Researcher: The target is a DUF3828 domain-containing protein from Hafniaceae: MIKILLLLTITLLTGCTSSNKNPAEQVANFYHFYLNTPNTFDGSVSLQPYLEKQTFDQLQKIAKEPEPDTLDADYFTQSQDIGSSWSTHIAVSAPTPAIGGITVEVTLGAANDIQQHLILWLVWQDGWKITRVQGDNEQFLYR

The starting antibody Fv, numbered sequentially along each chain, is: VH: QVQLQESGPGLVKPSQTLSLTCSFSGFSLSRSDWTVGWIRQPSGKGLEWLAYIRSDGNKQYNPSLKSRLTISKDTSKNQVSLKITSVTAADTAVYFCARLRKGALGYWGQGTLVTVSS VL: DIQMTQSTSSLSASVGDRVTITCRASQRIIKSLAWYQQKPGKAVKLLIYYMTKLDSGVPSRFSGSGSGTDYTLTISSLQQEDFATYFCQQNDYGGPTFGQGTKLEIK

A model of the two together, with the target as the first chain:
Amino acid sequence: MIKILLLLTITLLTGCTSSNKNPAEQVANFYHFYLNTPNTFDGSVSLQPYLEKQTFDQLQKIAKEPEPDTLDADYFTQSQDIGSSWSTHIAVSAPTPAIGGITVEVTLGAANDIQQHLILWLVWQDGWKITRVQGDNEQFLYR
Amino acid sequence: QVQLQESGPGLVKPSQTLSLTCSFSGFSLSRSDWTVGWIRQPSGKGLEWLAYIRSDGNKQYNPSLKSRLTISKDTSKNQVSLKITSVTAADTAVYFCARLRKGALGYWGQGTLVTVSS
Amino acid sequence: DIQMTQSTSSLSASVGDRVTITCRASQRIIKSLAWYQQKPGKAVKLLIYYMTKLDSGVPSRFSGSGSGTDYTLTISSLQQEDFATYFCQQNDYGGPTFGQGTKLEIK
């Protein structure tokens, strides 16, 4: 009884701690959250734990603009719509070194559905944080 | 500013193919991040989605009409087209093209009336 | 796939009234719930995207709310130009589906 409770406690603590220190896992957790949490969009305050501070602050600024034309499509999917399999089929590559941090490749969607392919840029900021999302035509946060 | 304009035949006889074209200004189909759709509205009735086409060429059709619908794009002409085969009086409607923005149909054409009558 | 139901086909109201139009989805909507306005002989106009966000140029008297399966469009102080038909629409699953529309008429 006691040993089983101790193992569950250790597993929970290890899982939480390791997720933001593993960049691919952090990105997978982000998209599972983003695509499965109701009322979440690219300006949501709930994104703060996943985003680099300047990126988060800029998205908050854009969300408050009276003209919503700075971002034409959803920033994190770089798409005008969501494929029906995207919330359940999230594939993240191993990280690749890049200037200032790393990149990972993300594929949203099952092989037999509409797929979206993204490159995510991450920096270390008390854990791995998303700073940039790149699709085929990148939307720029700064103008 | 983004503007869309439908072009269609006005009158089509039963069993013929209805062809519709949507032309764009202020927006180029050479971009890789867009979705364009067709929606119709019979007189005094609601809106019925027909089809989407994405910039990558992926297409989606209303399942109840899929066997009769073909959506296509022509990036050099900046146009999206819809064909509906074997039309009947039930296909009489105003036909709209529209483009998605932020997950919603943010840009609409004015609509073009198509009447199916002998 | 997802049915969108606007159970009220028409409403009568006076200028200055607070009006609420309801929409029910057959299953949970995550992001892409929108409201549209249509006047006779006019193009369809987007009012609300992402459930609650006003489109550019839409007056602040319009607001969207709701979660899960139940959604509302509210007009806080009805103006003469607001008499129109209003549609809800989802775009999260398999292509868009529309509610049947609610016609807002002058009393």

Modeller: All structures and outcomes here are computational predictions, not measurements.

Researcher: How does light K31N affect binding?

Modeller: Predicted binding is greatly impaired. In the parent, the best design so far, this CDR-L1 lysine hydrogen-bonds to the backbone of target Y34 and T40 and rests against Y34 and I82. Asparagine is shorter and uncharged, so it may not reach them, but the variant cannot be placed reliably enough to tell.

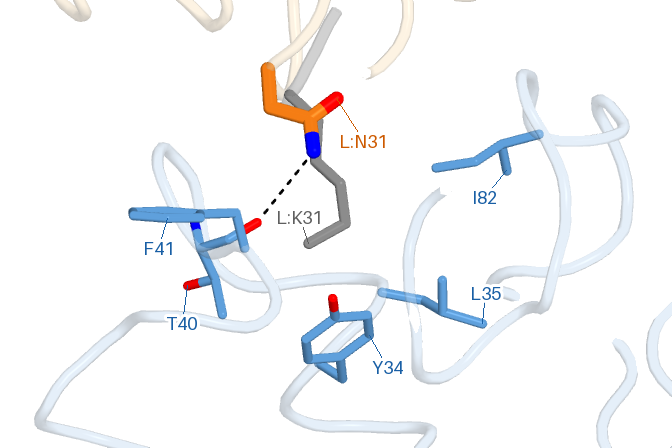
Light K31N near target Y34, L35, T40, F41 and I82, with the old side chain gray, the new one orange and target residues blue. Only one of the repeated predictions is pictured each time, with dashes for its possible hydrogen bonds; the text follows the consensus of the predictions, so the two can differ.

Researcher: Which binds more strongly, heavy L100R or the parent?

Modeller: The parent, by prediction. The CDR-H3 leucine lies against target Q80. Arginine keeps that contact, adding a hydrogen bond to Q80's backbone and a salt bridge with target D81. However, heavy S32, R54 and N58 lose contacts, which may outweigh the gain.

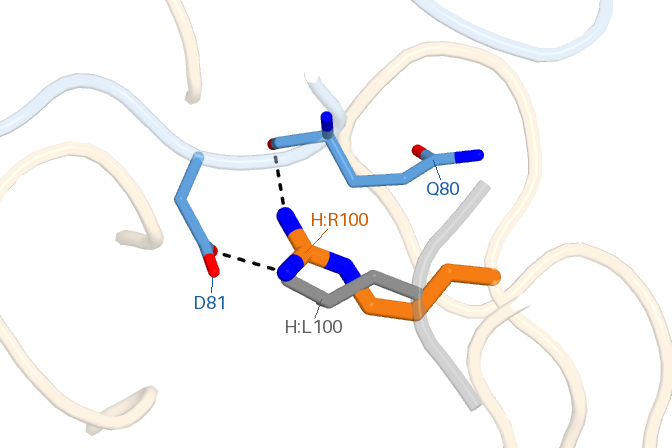
Heavy L100R beside target Q80 and D81.

Researcher: Should heavy K102L with light I30V increase affinity?

Modeller: No, a decrease is expected. Heavy K102 forms a salt bridge with target D42, touches L71 and D72, and hydrogen-bonds through its backbone to D72 and Q80. Leucine only touches target A73. Light V30 also loses contact with target L35. Removing a positive charge from these acidic loops is a plausible cause, though this pair alone cannot establish it.

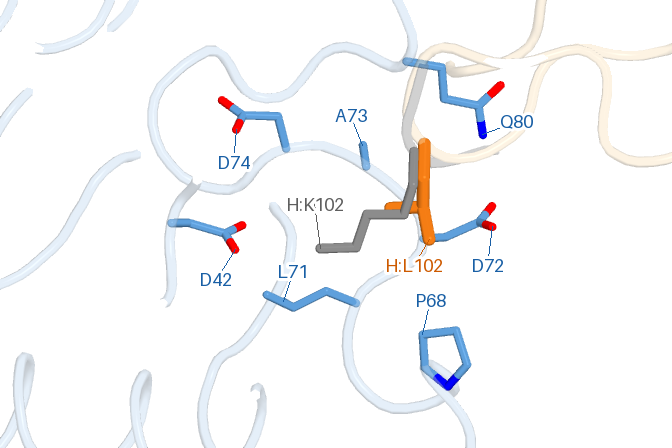
Heavy K102L among target D42, L71, D72, A73 and Q80.

Researcher: Does light I30V alone bind more tightly than the parent?

Modeller: No, modelled binding is essentially unchanged, so the parent stays. The smaller valine gives up target L35 but keeps N36 and the backbone hydrogen bond with N39. That points to heavy K102L as the cause of the previous loss.

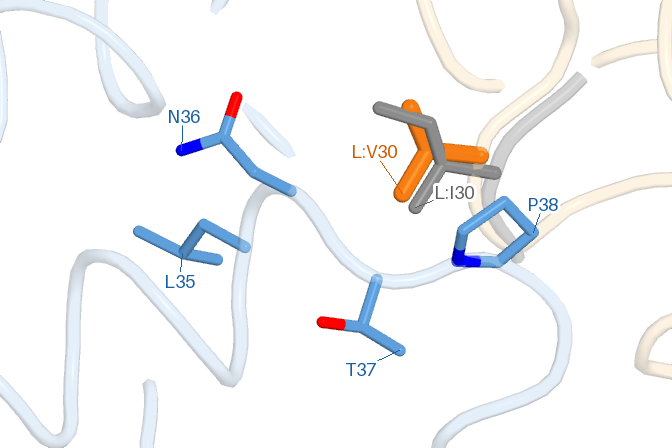
Light I30V beside target L35, N36, T37 and P38.

Researcher: Is heavy K102R with light I30L positive, negative or null for affinity?

Modeller: Positive, the prediction says, and this variant becomes the parent. Heavy R102 retains lysine's contacts and adds a hydrogen bond to the backbone of target A73, consistent with arginine's longer reach and extra donors. Light L30 keeps isoleucine's contacts and also meets target T37. Either substitution could be contributing.

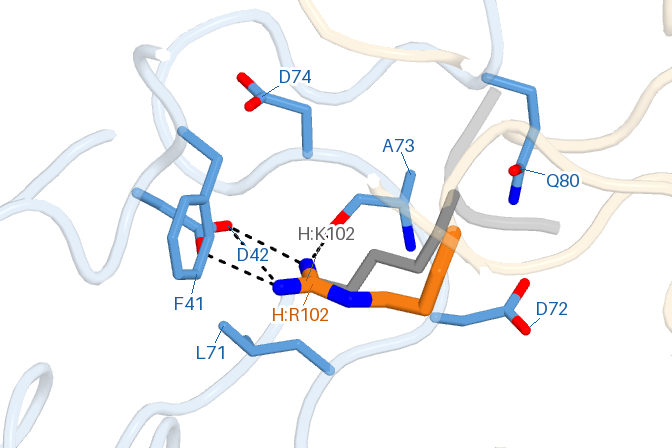
Heavy K102R among target D42, L71, D72, A73 and Q80.

Researcher: Does binding survive heavy S32A intact?

Modeller: Yes, it is predicted to hold level, and the parent is retained. The CDR-H1 serine hydrogen-bonds to the backbone of target N137, whereas alanine simply sits against D136 and N137. The hydroxyl seems dispensable.

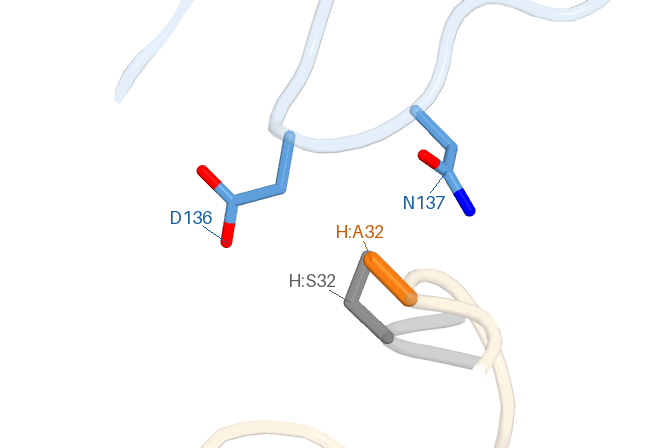
Heavy S32A beside target D136 and N137.

Researcher: What is the outcome of heavy W34R?

Modeller: Computed binding improves, and the substitution is carried forward. The CDR-H1 tryptophan only grazes target Q80. Arginine forms a salt bridge with target D72, while heavy R31 loses its own bridge there. A cation probably suits this acidic loop better than a large neutral ring. Light L30, D92 and Y93 also gain contacts with target I82, which may help.

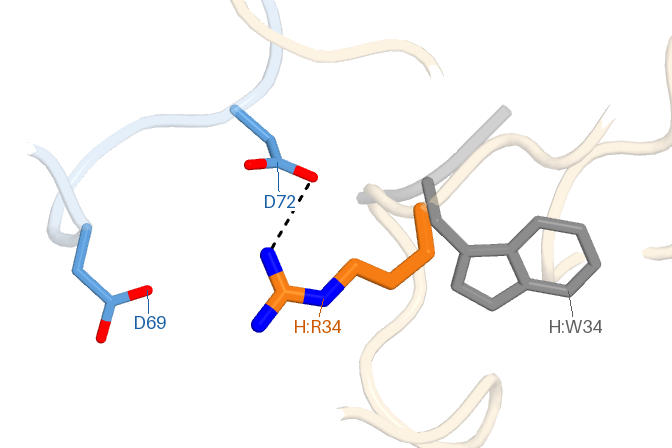
Heavy W34R near target D69 and D72, with the old binder laid onto the new pose.

Researcher: How does heavy R102H rank against the parent?

Modeller: The parent is predicted to bind far more strongly. Histidine hydrogen-bonds to the backbone of target L71 and keeps the backbone bond with D72, but loses the D42 salt bridge and the A73 bond. Short and mostly neutral, it probably cannot replace arginine's reach or charge.

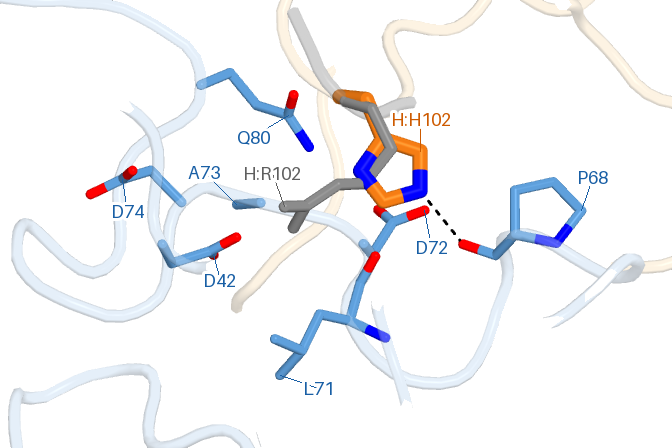
Heavy R102H among target D42, L71, D72 and A73.

Researcher: Is heavy R102K expected to increase affinity?

Modeller: No, a large decrease is expected. Lysine preserves the salt bridge with target D42, yet loses the A73 hydrogen bond and the packing against D72. Light K31 also loses a salt bridge with target D74. This reversal isolates heavy position 102 and suggests that, in this parent, arginine's broad guanidinium group matters beyond its charge.

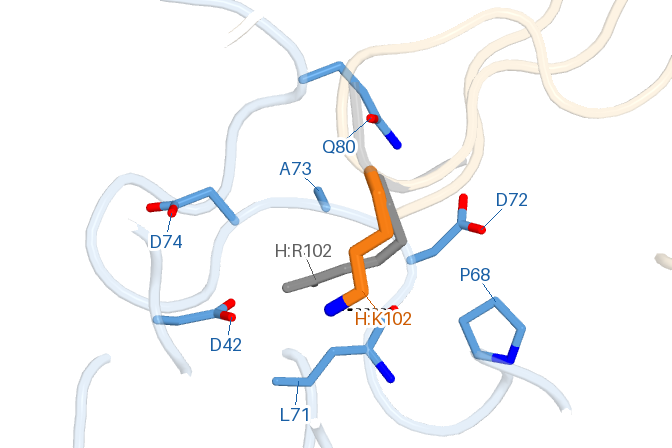
Heavy R102K among target D42, L71, D72, A73 and D74.

Researcher: Does the light M51I variant bind more tightly?

Modeller: Yes, it is modelled as tighter and becomes the parent. Both side chains contact target N39 from CDR-L2, but the backbone of light G66, in the framework, now hydrogen-bonds to N39 too. The stiffer, branched isoleucine may let that loop settle closer, though its own contacts do not explain the gain.

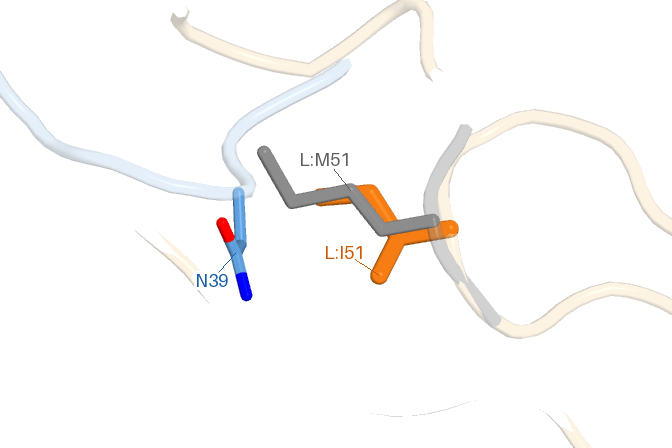
Light M51I beside target N39.

Researcher: How would you rate light Y93L for affinity?

Modeller: Negative, by prediction. The CDR-L3 tyrosine lies against target I82, while leucine touches S84 instead. Light D92 also stops packing against I82. A broad ring may cover that hydrophobic side chain better than leucine can.

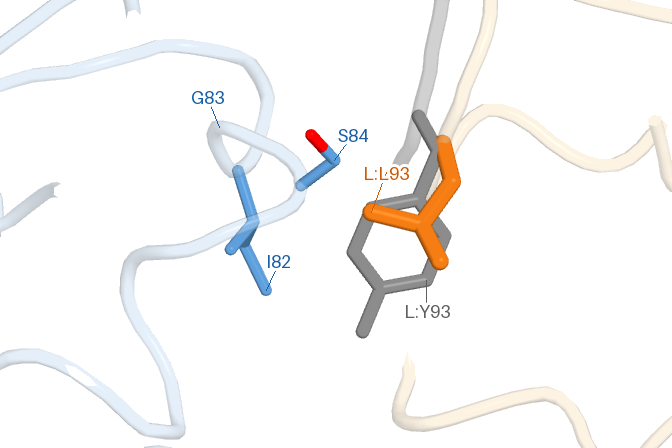
Light Y93L near target I82, G83 and S84.

Researcher: Does binding survive heavy Q60Y with light Y93F?

Modeller: It is predicted to weaken. Heavy Q60 scarcely reaches target D81, whereas tyrosine meets I114. Light F93 keeps the contact with target I82 despite lacking the hydroxyl. Elsewhere, heavy D56 loses its hold on target N137. That may contribute, but neither substitution can be singled out.

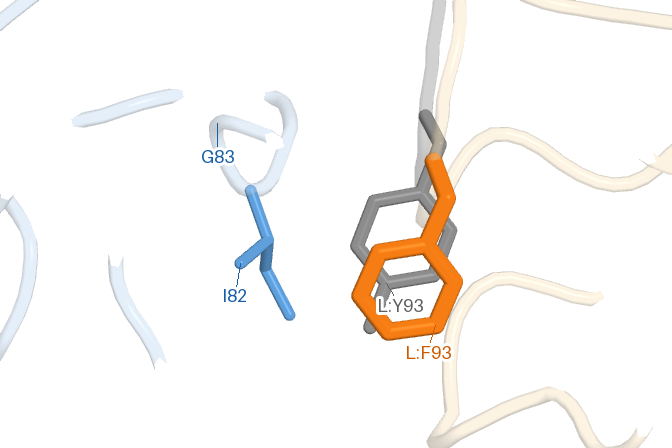
Light Y93F beside target I82 and G83.

Researcher: How would you characterise heavy L100F?

Modeller: Computed binding is about unchanged, so leucine stays. Both residues rest against target Q80, suggesting room for a larger hydrophobic group without a net benefit. Heavy Y52 and light N91 gain hydrogen bonds to the target, while heavy D56 loses its own.

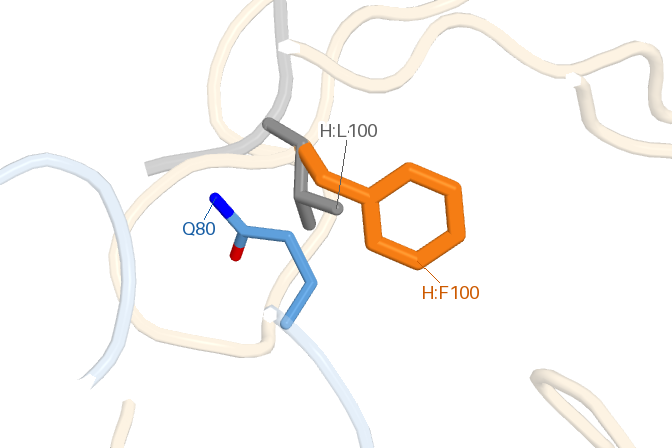
Heavy L100F beside target Q80.

Researcher: Which is stronger, the parent or heavy R99K with light K53F?

Modeller: The parent has the stronger predicted binding. Heavy K99 maintains arginine's salt bridge with target D72. Light F53 still touches target F41, but its ring cannot donate lysine's hydrogen bond to the backbone of A63. Heavy D56 and R101 also lose contacts with target N137 and P68, respectively. The cost could come from either substitution or both.

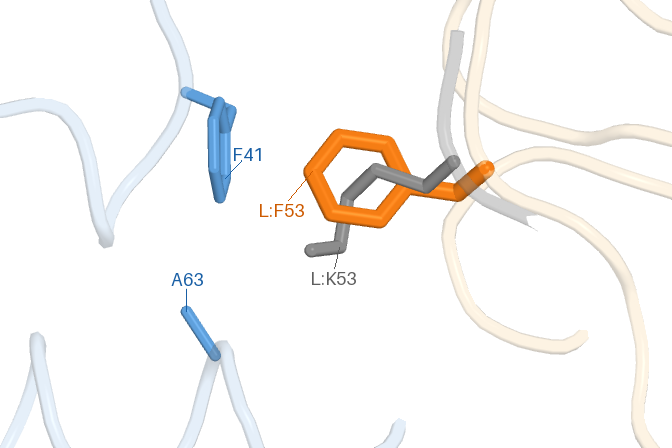
Light K53F near target F41 and A63.

Researcher: Should heavy R31S raise affinity?

Modeller: No, little change is expected, and the parent stays. Arginine sits near target R143, another positive charge, while serine only brushes target N137. Any relief from repulsion may be offset as heavy D56 leaves target N137 and approaches the similarly charged D136.

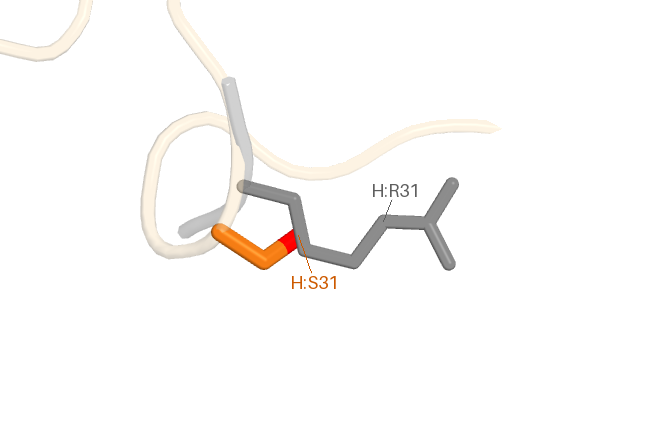
Heavy R31S, with the old binder laid onto the new pose and no target residue close enough to draw.

Researcher: Which design is best overall?

Modeller: The one carrying heavy W34R and K102R with light I30L and M51I, predicted to bind far better than the start: VH: QVQLQESGPGLVKPSQTLSLTCSFSGFSLSRSDRTVGWIRQPSGKGLEWLAYIRSDGNKQYNPSLKSRLTISKDTSKNQVSLKITSVTAADTAVYFCARLRRGALGYWGQGTLVTVSS VL: DIQMTQSTSSLSASVGDRVTITCRASQRILKSLAWYQQKPGKAVKLLIYYITKLDSGVPSRFSGSGSGTDYTLTISSLQQEDFATYFCQQNDYGGPTFGQGTKLEIK

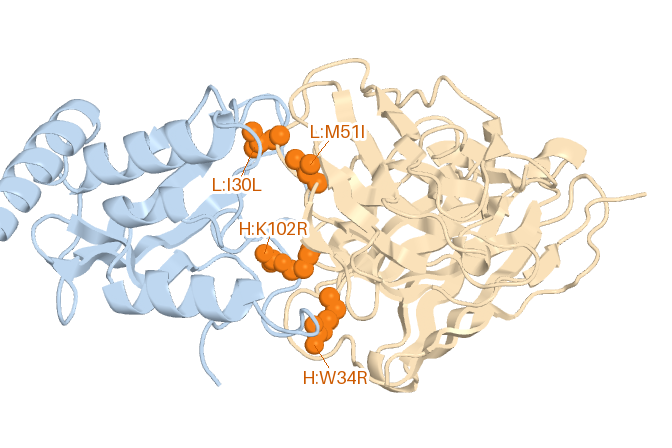
The final complex, with the target pale blue, the binder pale orange and side chains that differ from the start as orange spheres.

Researcher: What does this target want from a binder?

Modeller: The predictions favor positive side chains facing its acidic loops: arginine at heavy 102 to reach target D42 and the backbone of A73, and heavy R34 alongside R99 at target D72. Charge does not help everywhere, since heavy 100 fares better with leucine or phenylalanine against target Q80.

On the light chain, they favor aliphatic L30 and I51 around target L35 to N39, lysine at 31 near target F41 and D74, and tyrosine at 93 against target I82. Heavy 31 and 32 tolerate the small residues tried.

They argue against histidine, lysine or probably leucine at heavy 102, arginine at heavy 100, asparagine at light 31 and leucine at light 93. Heavy Q60Y with light Y93F, and heavy R99K with light K53F, are disfavored as pairs, with their individual effects unresolved.